Interviewer: What is the target, and where is the site?

Designer: It is bacterial SsrA-binding protein, which helps rescue stalled ribosomes. A nanobody is modelled against a surface made mostly of beta strands. Every structure and effect on binding here comes from computation, not experiment.

Interviewer: The target sequence is: MVGRALEPSIQSISKNRKAHMRFTVLEAFEAGIVLKGFEVKSLRDGKVSLEEGVVRIDRGEAFLMNVHIPPYKHISHNVEYEPTRTRKLLMHREQINKISAQAQAKGLALFPLELYFKNGRAKVAVGMGKGKKAQDQREDIKKRDAEREIRRI

The starting nanobody, numbered sequentially along its chain, is: EVQLVESGGGLVQPGGSLRLSCAASGRMSGIMAMAWYRQAPGKGRELVAGIMWGTISLYADSVKGRFTISRDNAKNTLYLQMNSLRPEDTAVYYCAASKRHLPILDLNRIESYDYWGQGTLVTVSS

Folding the sequences together gives this model.
């Protein structure tokens, strides 16, 4: 076995701050993500927003779409890079099939909730849930604001 | 509304194993996160392990590699498999739950959890 971390570390990279306003999250699961080497470096340095992100399942594979990862500042100029390219998510095939069936049957959306490093590898917390009506979103905003205010006291 | 009942505690020798269970009942719809916390005499409660629905988990450094958190959705039961137990693991172990999705680091915040069990005592002693 090639060396293991003595104490695994977790580094949060980005949270989808609009997810709870847009969706009622019913389930969440962890997926790996296929990245280019320079994208891993960019994540450690750069800002990434998940708020426009979408997860889609196509032909038994899961993909993260609409997430902009900035080019790493030392990337070779002869490397062609699209910062919003679609990226493959890594999950067991049986889990992908189960999630796809549930989402399709119930009209549920799949979306990224959080991107983080765990044991040196990039991971995506993927939410599955249903969209919220505008009234429900306003009530959740009021609740979050009240909780934030209580904490400051 | 949600009741959590822990079981499986007891007296065990160093190096031994125990499996804790936490049965959830009541209005369990929407439970997104569950965790085990523990409290040794004279100390505050501390995270042992937390799990978001599915495979998202976080462990305290002191228990990594020895303890495994898991959830059986069919039985609505949270488990903690404790191997290679040490005297410093002696504590009352509490089950906790939240109906909110939590960012992974918030699994390690007591304020994240709205529901708590009464605890089960684990004593590791020669």
């Amino acid at each position: 076995m090639v060396g293991r971390a003595l104490e695994p570390s977790i580094q949060s990279i980005s949270k989808n701050r609009k997810a709870h306003m847009r969706f009622t999250v019913l389930e969440a699961f962890e997926a790996g993500i296929v990245l280019k080497g320079f994208e891993v470096k960019s994540l450690r340095d750069g800002k990434v927003s998940l708020e426009e992100g979408v997860v889609r399942i196509d032909r038994g594979e899961a993909f993260l779409m609409n997430v902009h990862i900035p080019p790493y500042k030392h990337i070779s100029h002869n490397v062609e890079y699209e910062p919003t390219r679609t990226r493959k998510l890594l999950m067991h095939r049986e889990q992908i099939n189960k999630i796809s069936a549930q989402a399709q049957a119930k009209g549920l959306a799949l979306f990224p909730l959080e991107l983080y490093f765990k044991n040196g590898r990039a991971k995506v917390a993927v939410g599955m849930g249903k969209g919220k009506k505008a009234q429900d979103q306003r009530e959740d905003i009021k609740k979050r604001d009240a909780e934030r205010e209580i904490r400051r006291i | 509304e949600v009741q959590l009942v822990e079981s499986g505690g007891g007296l065990v020798q160093p190096g031994g194993s125990l499996r804790l269970s936490c049965a959830a009942s009541g209005r369990m719809s929407g439970i997104m996160a569950m965790a085990w916390y523990r409290q040794a005499p004279g100390k505050g409660r501390e995270l042992v392990a937390g799990i978001m629905w599915g495979t998202i988990s976080l462990y305290a450094d002191s228990v990594k590699g020895r303890f495994t958190i898991s959830r059986d959705n069919a039985k609505n039961t949270l488990y903690l498999q404790m191997n290679s137990l040490r005297p410093e693991d002696t504590a009352v172990y509490y089950c906790a739950a939240s109906k909110r999705h939590l960012p992974i680091l918030d699994l390690n915040r007591i304020e994240s959890y709205d529901y708590w069990g009464q605890g089960t005592l684990v004593t590791v002693s020669s």

In the binder's CDR2, Ile56 rests against target Ala28, Phe29, Glu30 and Ala125. Is predicted binding gained or reduced with threonine in its place?

Designer: Greatly reduced, and no reliable pose emerges. Smaller, polar threonine probably cannot fill that largely nonpolar patch.

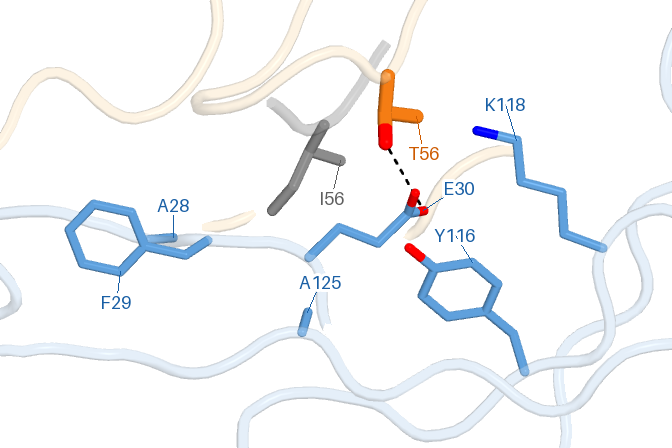
Threonine (orange) in place of binder Ile56 (gray), with target residues in blue, including Ala28, Phe29, Glu30 and Ala125. In every panel, a dashed line is a polar contact in that particular model; a bond that most other predictions lack is treated as absent in the text.

Interviewer: Binder Leu58 touches target Ile10. Does tryptophan in its place strengthen or weaken the modelled complex?

Designer: It weakens it severely, leaving the binder's placement uncertain. The double ring may be too bulky here.

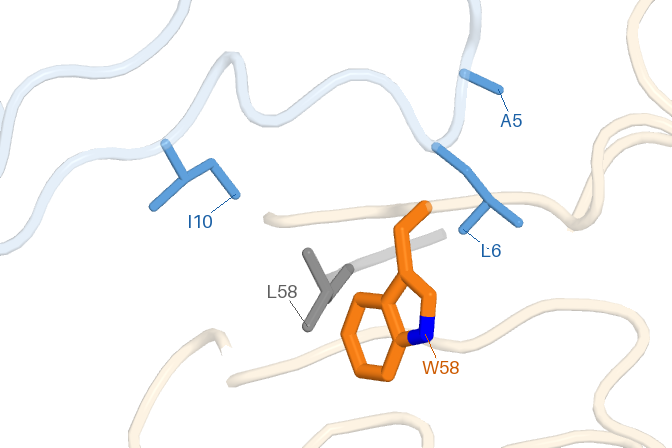
Tryptophan in place of binder Leu58, near target Ala5, Leu6 and Ile10.

Interviewer: In CDR3, His101 meets target His20 and Leu113. Does tryptophan in its place tend to improve or spoil predicted binding?

Designer: It improves it greatly, and this design becomes the baseline. Trp101 lies against target Val25 and Leu113, where its broad ring probably buries more hydrophobic surface.

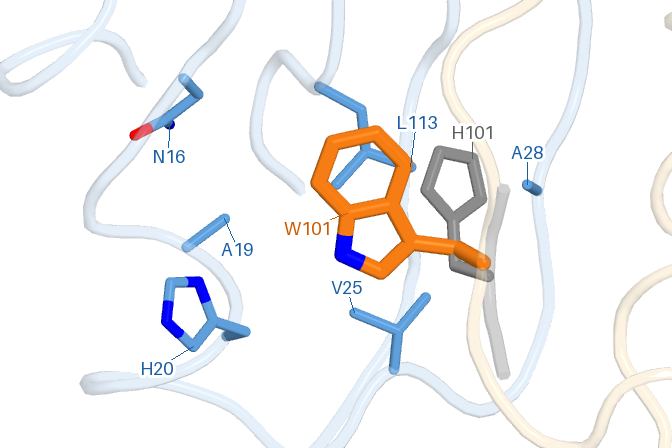
Tryptophan in place of binder His101, near target His20, Val25 and Leu113.

Interviewer: Is the design with isoleucine in place of Leu58, beside target Ile10, a poorer binder than the baseline?

Designer: No, it is predicted to be equivalent, so leucine stays. Isoleucine keeps that contact, presumably because its size and greasiness are similar.

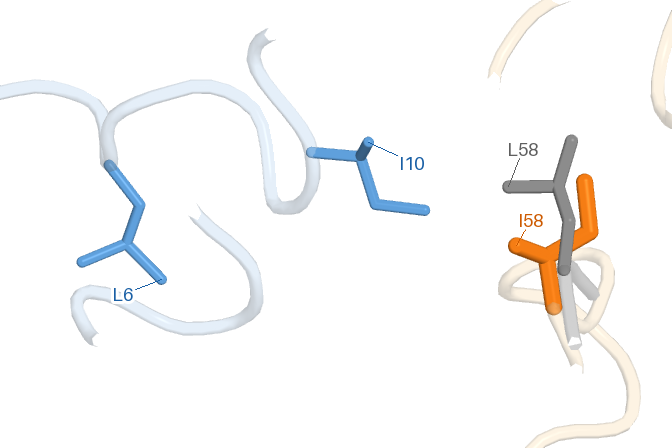
Isoleucine in place of binder Leu58, near target Leu6 and Ile10.

Interviewer: The backbone of binder Ser57 hydrogen-bonds to target Lys118. Is binding gained or reduced with threonine there?

Designer: Gained, in the prediction, and Thr57 is carried forward. It keeps the backbone bond and adds a side-chain bond to Lys118. That may help, as may threonine's preference for an extended backbone.

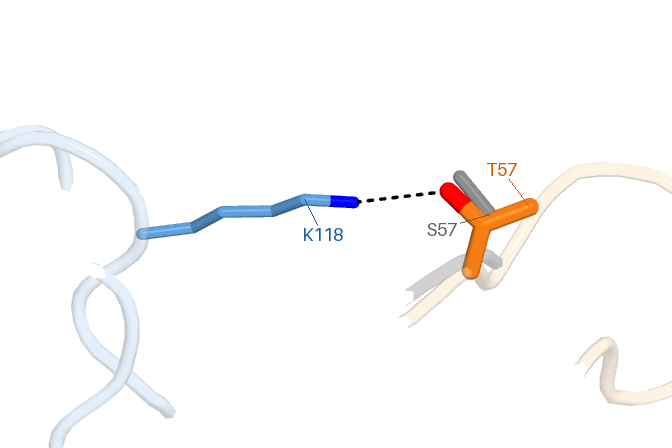
Threonine in place of binder Ser57, near target Lys118.

Interviewer: In CDR1, Met32 lies along target Val25, Leu26 and Glu27. Does lysine in its place strengthen or weaken the complex?

Designer: It weakens the modelled complex. Lysine finds no lasting contact and the pose shifts: binder Trp53 and Thr55 gain backbone bonds to target Ala28, while Trp101 leaves target Leu113. A charge probably suits this nonpolar spot poorly.

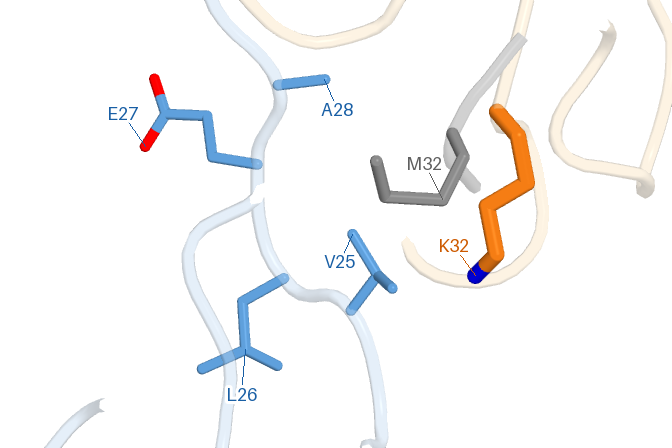
Lysine in place of binder Met32, near target Val25, Leu26 and Glu27.

Interviewer: Binder Ile110 has no consistent contact with the target. Does glutamate in its place tend to improve or spoil predicted binding?

Designer: It seems to do neither, probably because glutamate also stays clear of the target. Isoleucine remains.

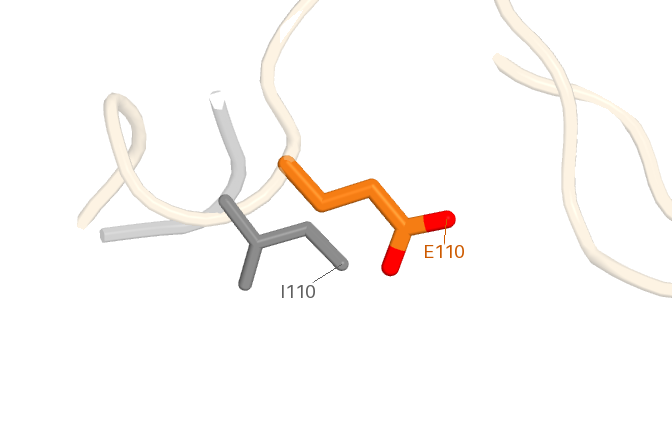
Glutamate in place of binder Ile110, with no target residue close enough to show.

Interviewer: One design combines threonine in place of Met28, leucine in place of Met32, glycine in place of Trp53 and aspartate in place of Thr55. Met28 has no steady partner. On the target, Met32 touches Val25 through Glu27, Trp53 touches Ala28 and hydrogen-bonds to Glu27, and Thr55 bonds to Glu30's backbone. Is this a poorer binder than the baseline?

Designer: No, it is predicted to be better, and all four mutations are kept. Thr28 stays out of contact, Leu32 covers target Val25 and Leu26, and Gly53 only grazes the surface. Asp55 keeps the Glu30 bond and adds one to target Gln95, while binder Gly54 pairs backbone to backbone with target Ala28. Losing the bulky ring may let the loop settle against the strand, but no single mutation can be credited.

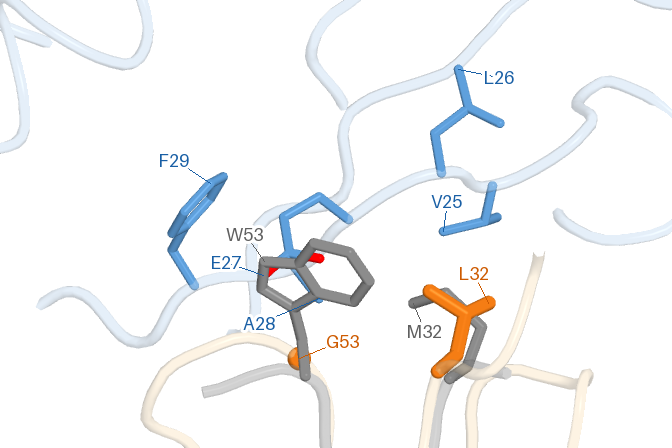
Leucine in place of binder Met32 and glycine in place of Trp53, near target Val25 through Phe29.

Interviewer: Is predicted binding gained or reduced with aspartate in place of Gly53, which skims target Glu27 and Ala28?

Designer: Sharply reduced, with no dependable pose. Aspartate probably crowds the loop and may be repelled by Glu27.

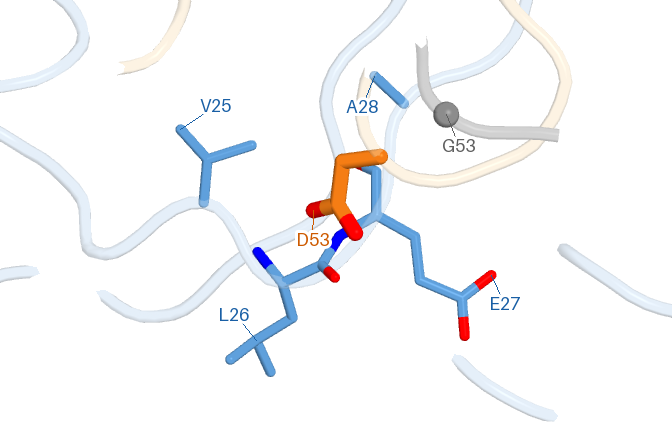
Aspartate in place of binder Gly53, near target Glu27 and Ala28.

Interviewer: Take valine in place of Leu32, aspartate in place of Thr57, histidine in place of Pro103 and serine in place of Leu105. On the target, Leu32 meets Val25 and Leu26, and the others meet Lys118, Lys15 and Ile10, respectively. Does the combination strengthen or weaken the modelled complex?

Designer: It weakens it. Asp57 forms a salt bridge with Lys118 and His103 still meets Lys15, but Val32 and Ser105 lose the leucines' contacts. The pose shifts, taking Trp101 off target Leu113. Lost hydrophobic packing may outweigh the salt bridge, though the effects cannot be separated.

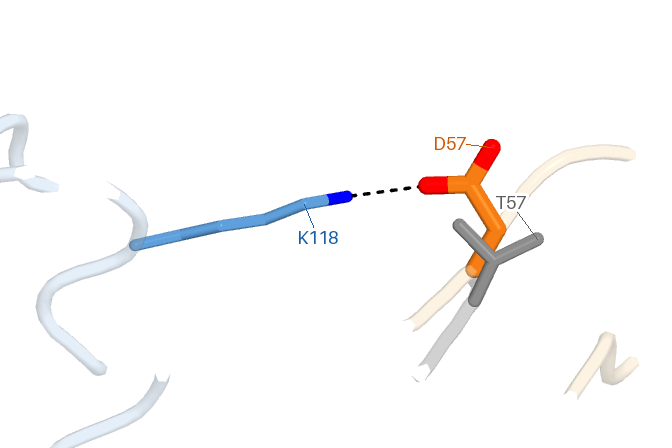
Aspartate in place of binder Thr57, near target Lys118.

Interviewer: Thr57 bonds to target Lys118 through both backbone and side chain. Does glutamate in its place tend to improve or spoil binding?

Designer: Neither, by the prediction, so threonine stays. Glutamate keeps only the backbone bond, which suggests the side-chain bond is dispensable. The contacts alone don't explain threonine's advantage over serine.

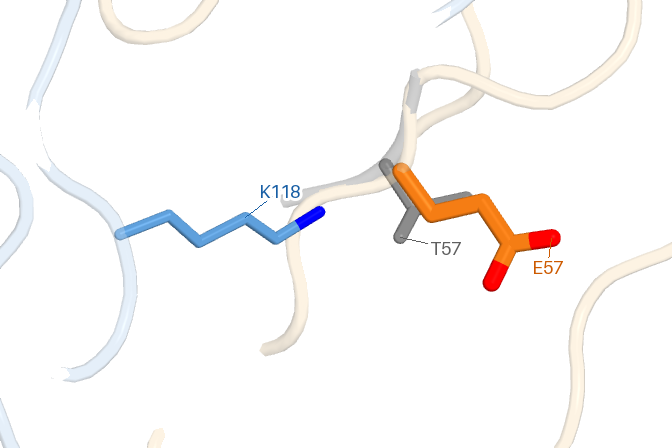
Glutamate in place of binder Thr57, near target Lys118.

Interviewer: Consider asparagine in place of Leu32, arginine in place of Met52, valine in place of Arg100 and tyrosine in place of Trp101. On the target, Leu32 touches Val25 and Leu26, Met52 touches Ala28, and Trp101 touches Val25 and Leu113. Arg100 has no regular partner. Is this a poorer binder than the baseline?

Designer: Yes, it is predicted to be far poorer. Arg52 makes a salt bridge with target Glu114 and Tyr101 meets target Ala28 and Leu113, but Asn32 and Val100 hold no contact. The binder shifts and loses Gly54's backbone bond. Making several hydrophobic contacts more polar at once is the likely cost.

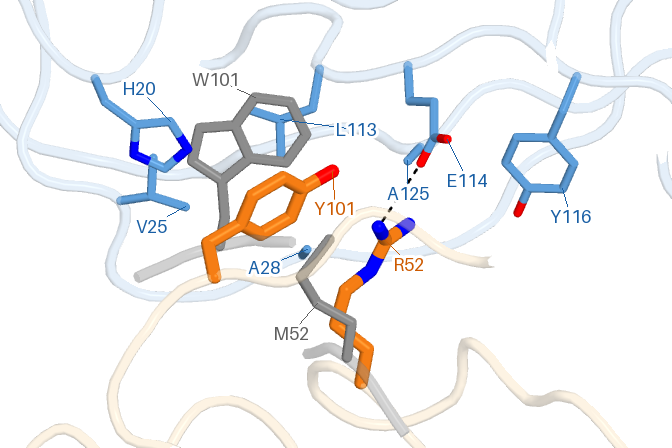
Tyrosine in place of binder Trp101 and arginine in place of Met52, near target Val25, Ala28, Leu113 and Glu114.

Interviewer: Is predicted binding gained or reduced with proline in place of Leu58, which leans on target Ile10?

Designer: Heavily reduced, and no convincing pose is found. Proline restricts the backbone and lacks an amide hydrogen, so it may distort this stretch of CDR2.

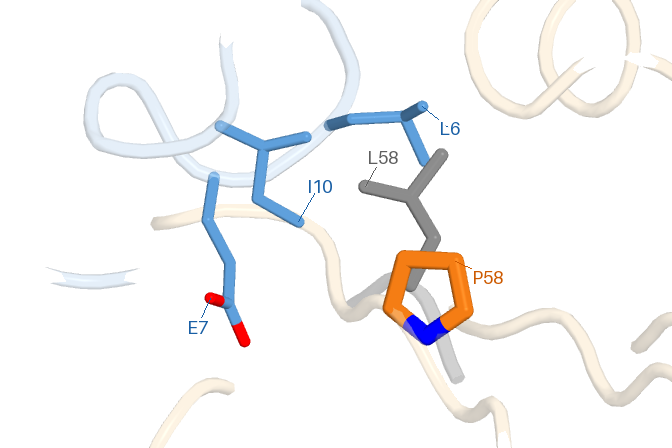
Proline in place of binder Leu58, near target Leu6, Glu7 and Ile10.

Interviewer: Does threonine in place of Arg100, which lacks a stable target contact, strengthen or weaken the complex?

Designer: It does neither in the model, and arginine stays. Threonine also finds no partner, so this side chain seems to contribute little.

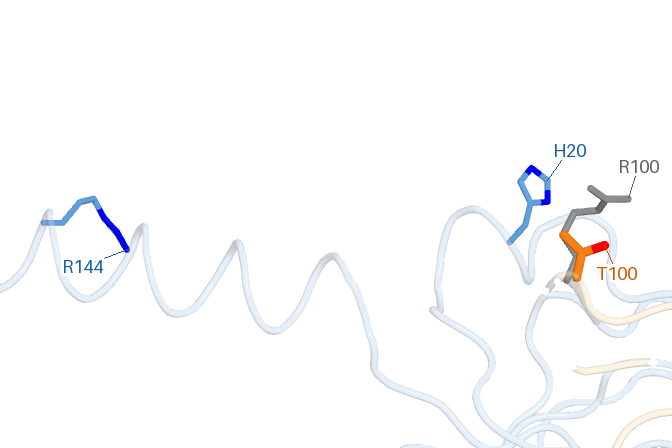
Threonine in place of binder Arg100, with target His20 and Arg144.

Interviewer: Does serine in place of Gly53, just brushing target Glu27 and Ala28, tend to improve or spoil predicted binding?

Designer: It tends to spoil it. Serine contacts both and hydrogen-bonds to Ala28's backbone, but binder Gly54 loses its own bond there, and Trp101 trades target Val25 for Glu114. Even a small side chain apparently disturbs the fit.

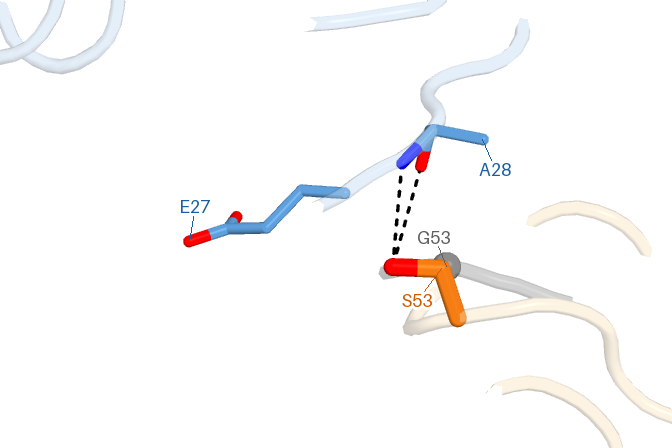
Serine in place of binder Gly53, near target Glu27 and Ala28.

Interviewer: Asp55 bonds to target Gln95 and the Glu30 backbone. Is the design with tyrosine in its place a poorer binder than the baseline?

Designer: Yes, the prediction is poorer. Tyrosine rests on target Phe29 and Gln95, but aspartate's bonds disappear, along with Gly54's backbone pairing. The ring's packing probably cannot repay that loss.

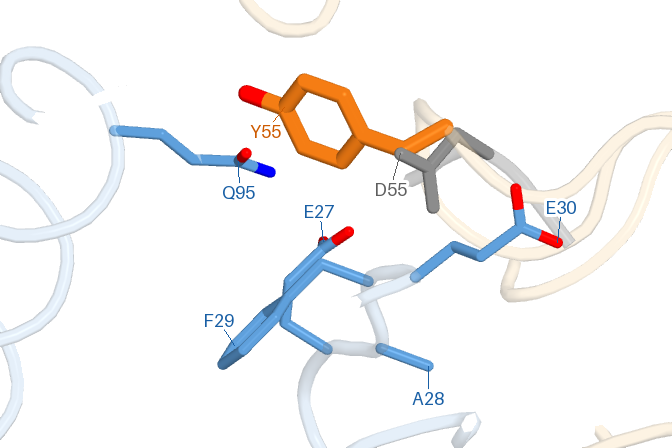
Tyrosine in place of binder Asp55, near target Phe29, Glu30 and Gln95.

Interviewer: Which design ranks best overall?

Designer: The one carrying Thr28, Leu32, Gly53, Asp55, Thr57 and Trp101, which has a confidently modelled interface and is predicted to bind far better than the start.

Its sequence is: EVQLVESGGGLVQPGGSLRLSCAASGRTSGILAMAWYRQAPGKGRELVAGIMGGDITLYADSVKGRFTISRDNAKNTLYLQMNSLRPEDTAVYYCAASKRWLPILDLNRIESYDYWGQGTLVTVSS

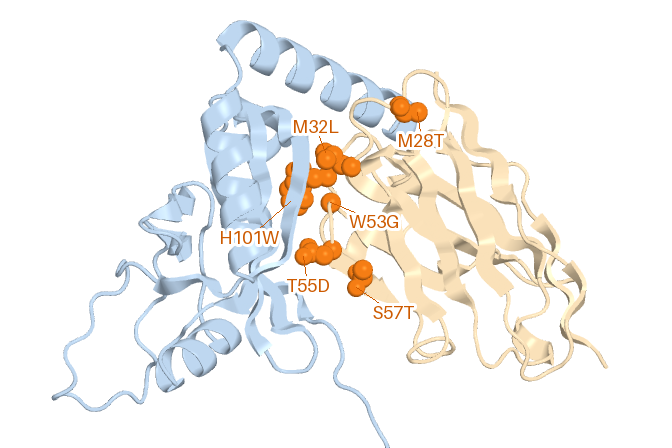
The whole final complex, with the target pale blue, the binder pale orange and side chains that differ from the start as orange spheres.

Interviewer: What does this target want from a binder?

Designer: The predictions favor hydrophobic packing around a closely fitted CDR2. That means tryptophan at binder position 101 against target Val25 and Leu113, isoleucine at 56 by target Phe29 and Ala125, and medium-sized nonpolar side chains at 32 and 58. Binder Pro103, Ile104 and Leu105 extend the interface over target Lys15, Tyr116 and Ile10, though none is varied alone.

Within CDR2, they favor glycine at 53, Gly54's backbone paired with target Ala28, a compact hydrogen-bonding residue such as aspartate at 55, and threonine or glutamate at 57 beside target Lys118. Binder positions 100 and 110 appear tolerant.

They disfavor lysine at 32, serine or aspartate at 53, tyrosine at 55, threonine at 56, tryptophan or proline at 58, and salt bridges gained at the expense of hydrophobic packing.